# Design review: a nanobody against archaeal inosine-5'-monophosphate dehydrogenase

The target sequence, possibly a single domain of the enzyme: MYRVKTGFTVGDAMTLNPITISPDKTLREAGKIMAKEHVGALLVKEQEKIVGILTEQDIVRKAVAVLGNPANRKIKEIMATELVTTTPEEDIFEAIRIMRDYNIRHLPVLHENKFIGLVTLKDILKIEPDLYEILVENIELREAERKPVK

The starting nanobody, a VHH of 124 residues: QVQLVESGGGSVQAGGSLRLSCAASGSLSRLATKAWFRQAPGKGREGVAVIAQETSYADAVKGRFTISQDNAKNTLYLQMNSLKPEDTAMYYCAATRTLNLGGDPLSPSNFDYWGQGTQVTVSS

Computed backbone of the complex, before any changes:
């Protein structure tokens, strides 16, 4: 497996001051923001602290895919609270490896224990499109071994 | 891959103090969560202190122990004051890239990297 240093860091690719939302808001409100701002994830913030992350995938798998009316459910009921993070100094190749290994497309960015940004797979590929080929190879291997969706 | 090595353990009389250190082979600042755990003979591993977005302590050590880190020295510390015999245990440094914001921040299942431990013995 190739170990590549690209010369670009997460700090070069990330979005500063990412969009946040209260855990007491509804999934409908979250979806409206995601659609308006063209983002697939929101950091969930309460009293100046990040308490979770909400992704489009979470909404589909945890709310839409189960019984009930998903639109009126609260974000705190389905948000992810185990967050895989990175730092501004990390090389973007390592960030893509983390995304691949954890099967995620969004990494909150920490600096001195504070959330300062969010880096996405799309952000990285805008800077270094060649990293896509490394991801495609690994995705194909995983799809061949993929277990059924619940 | 991060290797963690604890030091500073030893024997002390009740009421005394010790400072544990955990040196890392990789950058500690790049790991979201760092913690100290302990395990007394015949017991499970229990969380002592964690530093992440916020700092948390087990109830048994609040006010007596302080977790801190020095990024320049790439070292995590546990200052242990007013030691009691029940603090006798093997102490472990642990770290992970993950923040656990909703569960027990002191759960050992949250942590990917572990040290080998350093013994602390507190005599009556």
């Amino acid at each position: 497996m190739y170990r590549v240093k690209t010369g670009f860091t997460v700090g070069d690719a990330m979005t500063l001051n990412p969009i946040t939302i209260s855990p007491d808001k509804t999934l409908r409100e979250a979806g409206k923001i995601m659609a308006k701002e063209h983002v697939g994830a929101l950091l969930v913030k309460e009293q100046e602290k990040i308490v979770g992350i909400l992704t489009e995938q979470d909404i589909v798998r945890k709310a839409v895919a189960v019984l009930g009316n998903p639109a009126n459910r609260k974000i705190k009921e389905i948000m992810a609270t185990e967050l895989v993070t990175t730092t501004p100094e990390e090389d973007i190749f390592e960030a893509i490896r983390i995304m691949r290994d954890y099967n995620i497309r969004h990494l909150p960015v920490l600096h001195e224990n504070k959330f300062i940004g969010l880096v996405t797979l799309k952000d990285i590929l805008k800077i270094e499109p060649d990293l896509y080929e490394i991801l495609v190879e690994n995705i194909e291997l995983r799809e061949a071994e993929r277990k059924p969706v619940k | 891959q991060v290797q963690l090595v604890e030091s500073g353990g030893g024997s002390v009389q009740a009421g005394g103090s010790l400072r544990l250190s955990c040196a890392a082979s990789g950058s500690l600042s790049r790991l979201a969560t760092k913690a100290w755990f302990r395990q007394a003979p015949g017991k499970g591993r229990e969380g002592v202190a964690v530093i992440a977005q916020e700092t948390s302590y087990a109830d048994a050590v609040k006010g007596r122990f302080t977790i801190s880190q020095d990024n320049a020295k790439n070292t995590l510390y546990l200052q242990m004051n007013s030691l009691k015999p029940e603090d006798t245990a093997m102490y472990y440094c642990a770290a992970t890239r993950t923040l656990n914001l909703g569960g027990d921040p002191l759960s050992p299942s949250n942590f990917d990297y572990w040290g080998q431990g350093t013994q602390v013995t507190v005599s009556s």

The site on this dehydrogenase is mostly strand: target residues K49 to G52, E82 to T86, L110 and F115. Its loops add T81, T87, E90 and N113, and its helical part adds I98 and Y102. Numbering is sequential along each chain and follows no antibody scheme.

At the start, binder CDR3 residues R97, L99 and L101 form backbone hydrogen bonds with target T85, L83 and T81, respectively. CDR2 meets target K49, I50 and F115, while CDR1 rests against target T87. All structures and binding outcomes here are computed, and none has been tested experimentally.

## 1. F111->M

The predicted effect of F111->M on binding is favorable, and this mutant becomes the running best. Neither phenylalanine nor methionine at this CDR3 position keeps a lasting contact with the target, so contacts do not explain the gain. The more flexible methionine may help the loop settle.

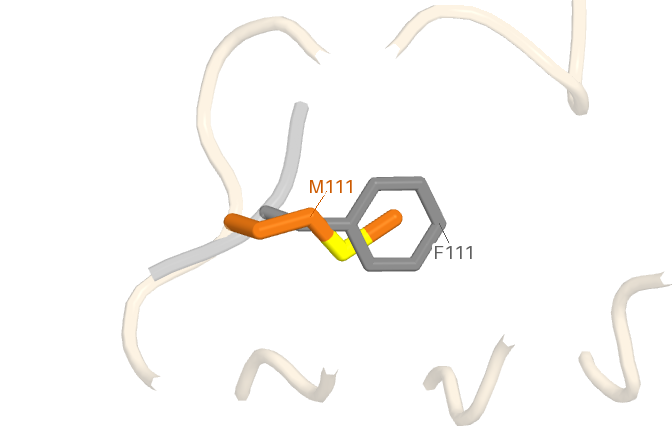
F111->M, with the old side chain gray and the new one orange; target residues, blue in close-ups, are too distant to appear here. The close-ups each come from a single predicted structure, whose polar contacts are dashed; the discussion ignores those that don't recur across predictions.

## 2. T98->V

Once T98->V is in the sequence, affinity is expected to stay about the same, so the running best keeps threonine. Valine replaces a hydroxyl with a methyl, still lies against target E82 and also reaches target Y102, while binder L99 loses target L110. The hydroxyl appears dispensable.

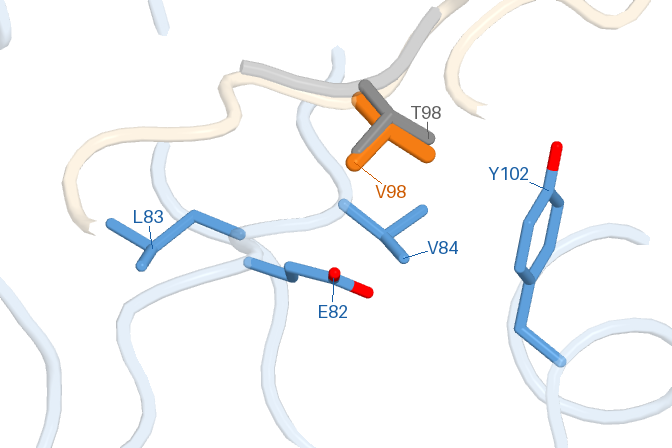
T98->V with target E82, L83, V84 and Y102.

## 3. T98->I

With T98->I, the modeled interaction is essentially undisturbed, and the edit is not kept. Isoleucine preserves the contact with target E82, although binder L99 loses target T85 and L110. Like threonine and valine, it branches at the beta carbon, a shape that suits an extended backbone.

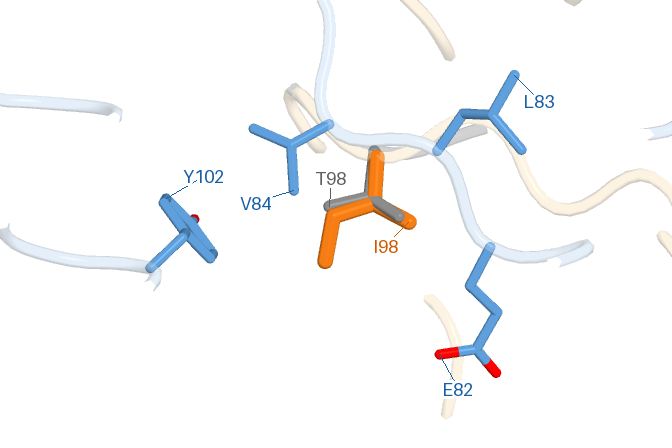
T98->I with target E82, L83, V84 and Y102.

## 4. T98->L

The T98->L mutant is predicted to bind far less strongly and is dropped. Threonine sits against target E82, but with leucine the binder cannot be placed reliably. Since its isomer isoleucine is tolerated, the likely issue is the loss of beta branching, which may hold this stretch of CDR3 in shape.

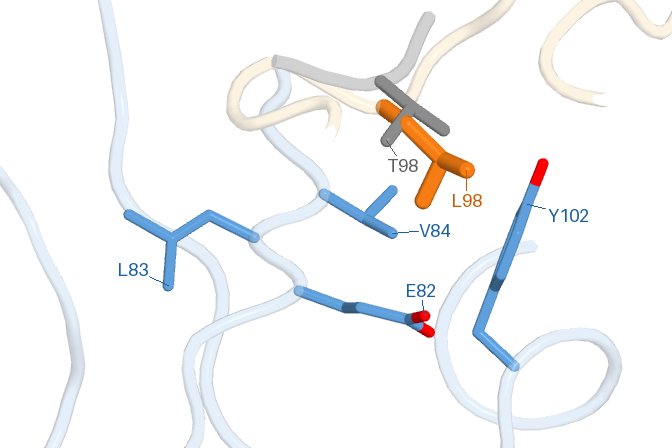
T98->L with target E82, L83, V84 and Y102.

## 5. L99->N

The computed effect of L99->N is severely detrimental, and leucine stays. Binder L99 pairs its backbone with target L83 and sets its side chain against target T85, L110 and F115. The mutant yields no trustworthy binding geometry. Asparagine is similar in size but polar, and probably a poor match for this largely hydrophobic patch.

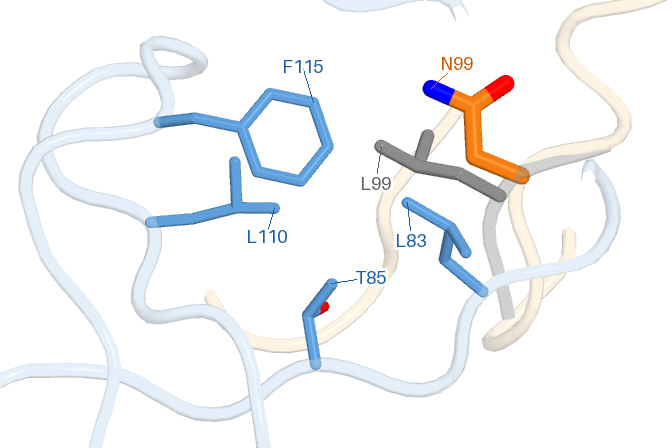
L99->N with target L83, T85, L110 and F115.

## 6. R97->H

Once R97->H is in place, predicted affinity is lower, so arginine remains. Arginine lies along target V84 and I98, hydrogen-bonds to T85 and forms a salt bridge with E90. Histidine keeps its own backbone's bonds to target T85 and the I98 contact, and adds Y102, but loses V84, the salt bridge and one bond to the T85 backbone. No single loss is clearly responsible; the rigid, polar ring may simply fit poorly.

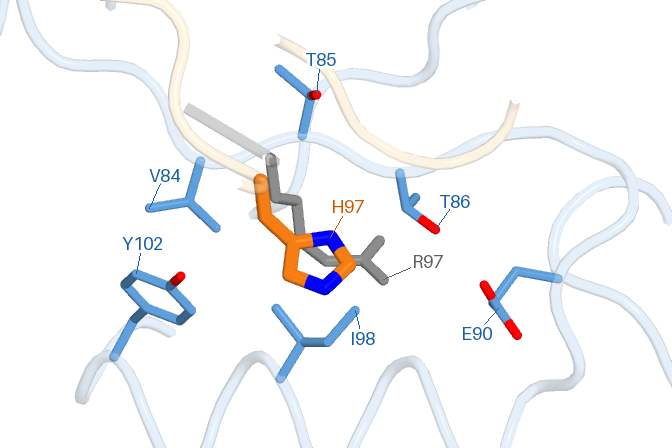
R97->H with target V84, T85, E90, I98 and Y102.

## 7. A32->Q

Due to A32->Q, the modeled interaction is badly undermined, and the edit is discarded. This CDR1 alanine only grazes target T85, L110 and N113, and glutamine is just as loosely engaged with T85, T87 and L110.

Elsewhere, binder N100 gains contact with target E82, but binder Q53, E54 and L99 lose their respective hydrogen bond to target I50, packing against K49 and contact with T85. The longer side chain plausibly nudges the binder out of position.

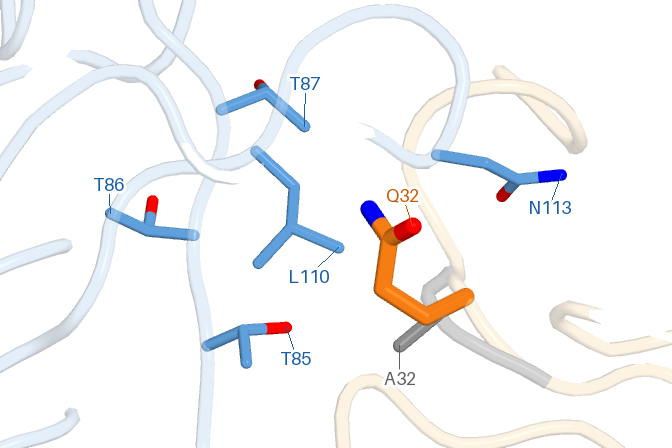
A32->Q with target T85, T87, L110 and N113.

## 8. Q53->T

The Q53->T mutant is predicted to bind more strongly and becomes the running best, carrying F111->M with it. In CDR2, glutamine hydrogen-bonds to the backbone of target I50 and leans on target F115. Threonine keeps only the F115 contact. A compact side chain with less freedom to lose on binding may be worth more than that bond.

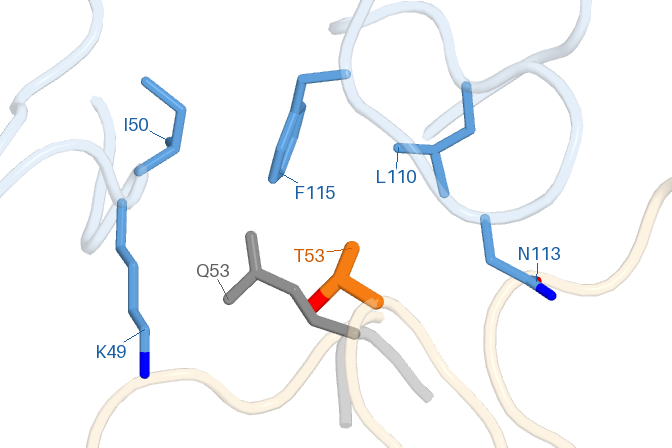
Q53->T with target K49, I50 and F115.

## 9. L99->P

The effect of L99->P on predicted binding is strongly detrimental, and the running best stands. Leucine's backbone bond to target L83 and contacts with T85, L110 and F115 give way to a complex too uncertain to interpret. Proline lacks an amide hydrogen and constrains the backbone, so it probably disrupts both strand pairing and hydrophobic packing.

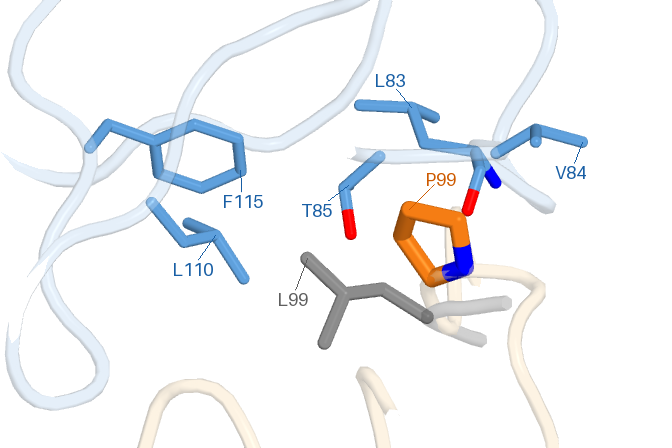
L99->P, laid onto the earlier design's pose, with target L83, T85, L110 and F115.

## 10. T53->W

Once T53->W is introduced, expected affinity is much lower, so threonine stays. Tryptophan extends the contact from target F115 to L110, N113 and K114. However, binder E54 no longer packs against target K49, and binder R97 loses target V84 and a hydrogen bond to the T85 backbone. The bulky ring seems to win its contacts by displacing others.

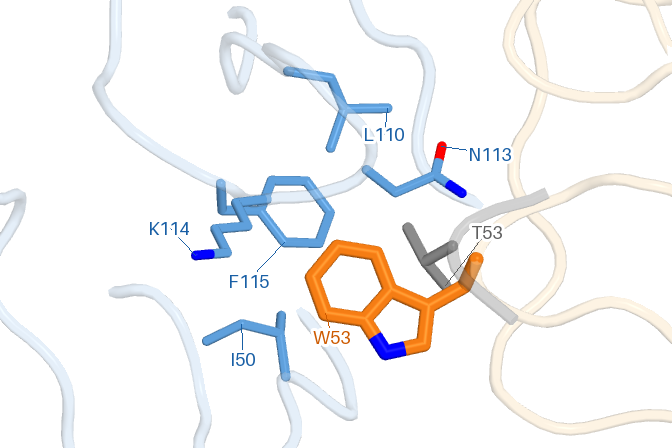
T53->W with target L110, N113, K114 and F115.

## 11. L101->I

Due to L101->I, the computed interaction is weakened, and leucine is retained. Both residues bond to the backbone of target T81 and touch target V51 and L83, but only leucine reaches target I50. Moving the branch toward the backbone probably fills this hydrophobic patch less well.

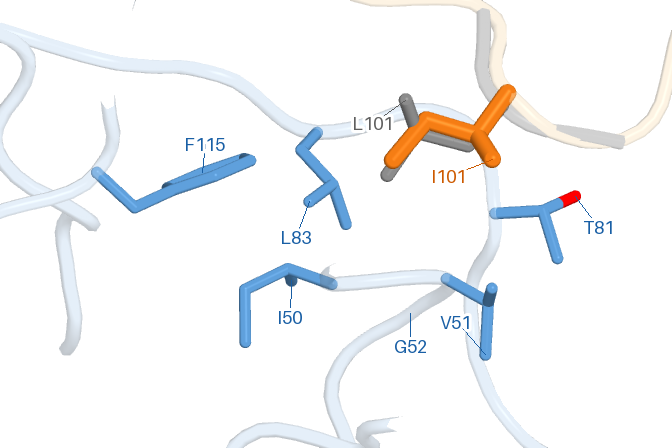
L101->I with target I50, V51, T81 and L83.

## 12. R97->I

The R97->I mutant is predicted to bind about as strongly as the running best and is not adopted. Isoleucine gives up the salt bridge to target E90, keeps V84 and I98, adds Y102 and bonds to T85 through its backbone. Positive charge therefore seems optional here.

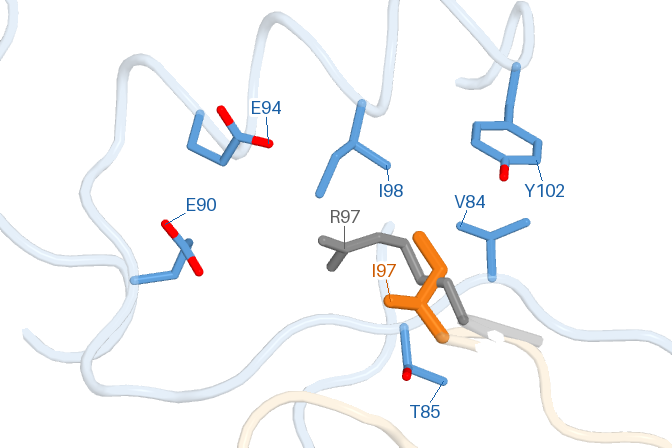
R97->I with target V84, T85, E90, I98 and Y102.

## 13. R97->L

The modeled effect of R97->L is roughly neutral, and arginine again remains. Leucine makes backbone bonds to target T85 but loses the V84 and I98 contacts and the E90 salt bridge, while binder R30 gains packing against target E90. Backbone pairing may be the main job of binder position 97, although histidine's result suggests the side chain still matters.

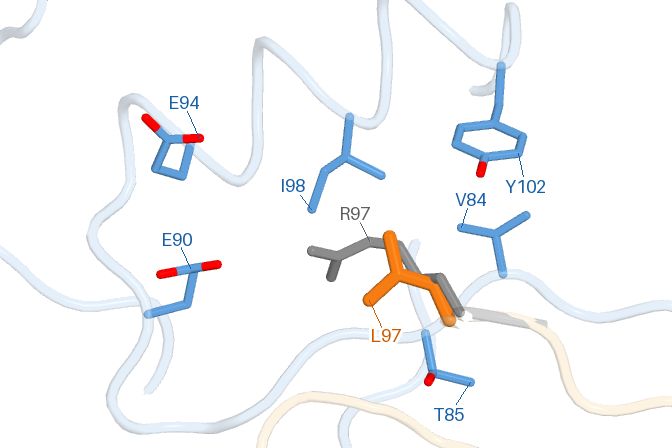
R97->L with target V84, T85, E90 and I98.

## 14. L101->V

Once L101->V is in the sequence, predicted affinity falls, and the edit is dropped. Valine retains target V51, L83 and the backbone bond to T81, which it also touches, but misses I50. Binder L99 loses target T85 and L110, while binder D112 gains a hydrogen bond to target Y102. Both beta-branched replacements miss target I50, suggesting that leucine's reach matters.

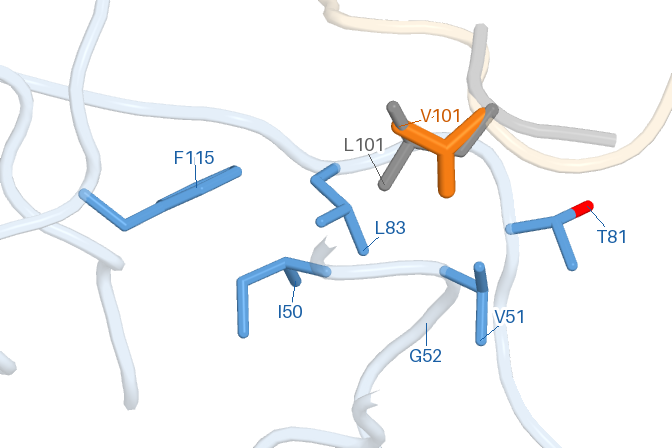
L101->V with target I50, V51, T81 and L83.

## 15. D112->R

With D112->R, the predicted interaction is largely undisturbed, so the running best is unchanged. This CDR3 aspartate only brushes target Y102, and arginine finds no persistent partner. Tolerance of a charge reversal suggests a position peripheral to the interface.

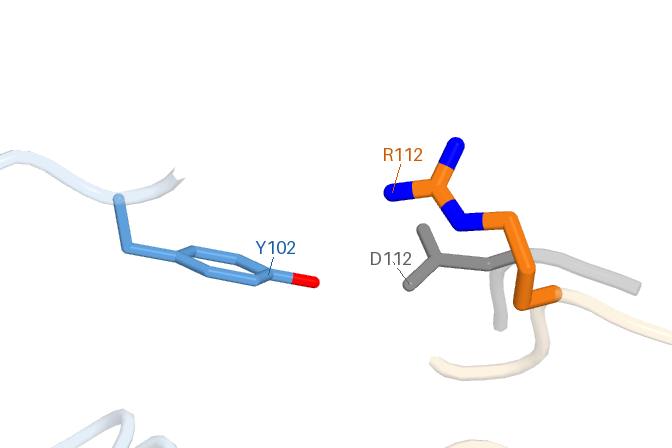
D112->R with target Y102.

## 16. R30->P

The R30->P mutant is expected to bind more strongly and becomes the running best. Just before the edit, this CDR1 arginine forms a salt bridge with target E90; proline simply rests against that residue. The exchange alone does not explain the gain, but proline may stiffen CDR1 in a shape suited to binding.

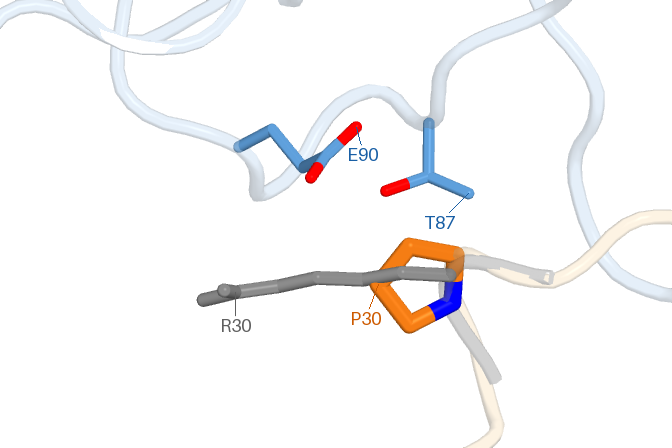
R30->P with target T87 and E90.

## 17. S29->N

The computed effect of S29->N is about neutral, and serine stays. Serine only skims target T87, whereas asparagine hydrogen-bonds to target E89. A bond at the edge of the site may do little more than replace bonds to water.

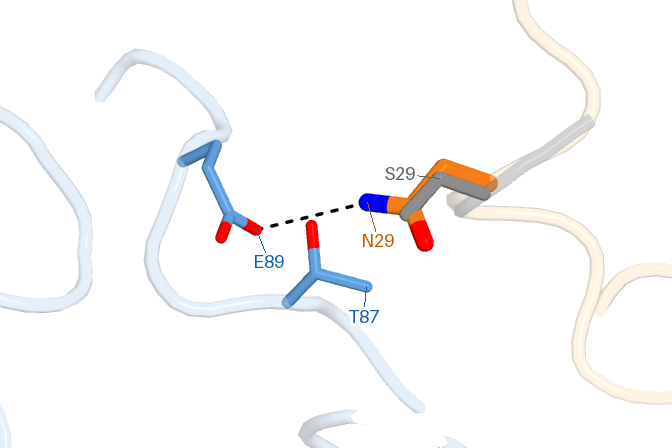
S29->N with target T87 and E89.

## The resulting design

The overall best sequence: QVQLVESGGGSVQAGGSLRLSCAASGSLSPLATKAWFRQAPGKGREGVAVIATETSYADAVKGRFTISQDNAKNTLYLQMNSLKPEDTAMYYCAATRTLNLGGDPLSPSNMDYWGQGTQVTVSS

It carries R30->P + Q53->T + F111->M and is predicted to bind far better than the start, with a confidently modeled interface. CDR3 still runs along target T81 to T85. Binder E54 forms a salt bridge with target K49, and binder framework residue Q69 hydrogen-bonds to target N113.

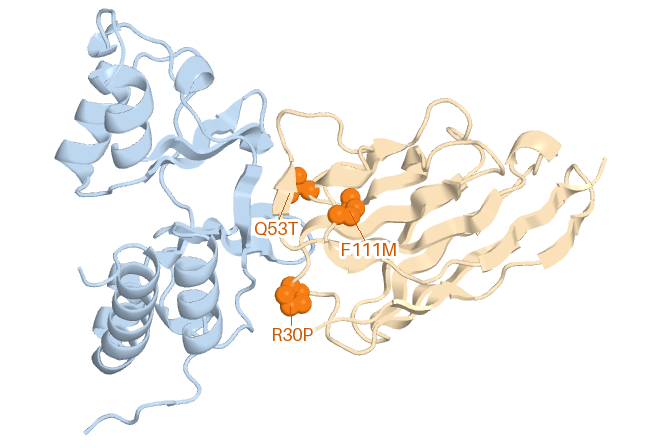
The whole final complex, with the target pale blue, the binder pale orange and the side chains that differ from the start as orange spheres.

## What this target wants from a binder

The predictions favor an extended CDR3 that pairs with the target backbone and presents two leucines: binder L99 against target T85, L110 and F115, and binder L101 against target I50, V51 and L83. Binder position 98 does best with a beta-branched residue, while 97 accepts arginine, isoleucine or leucine.

Around that core, the models favor a binder with proline at 30, a small residue at 32, compact threonine at 53 and methionine at 111. Positions 29 and 112 appear more permissive, on the evidence of one edit each.

In the binder, the predictions argue against asparagine or proline at 99, leucine at 98, beta branching at 101, histidine at 97, and added bulk at 32 or 53. They favor side chains that leave the CDR3 pairing and packing intact, and do not reliably reward extra hydrogen bonds or salt bridges around it.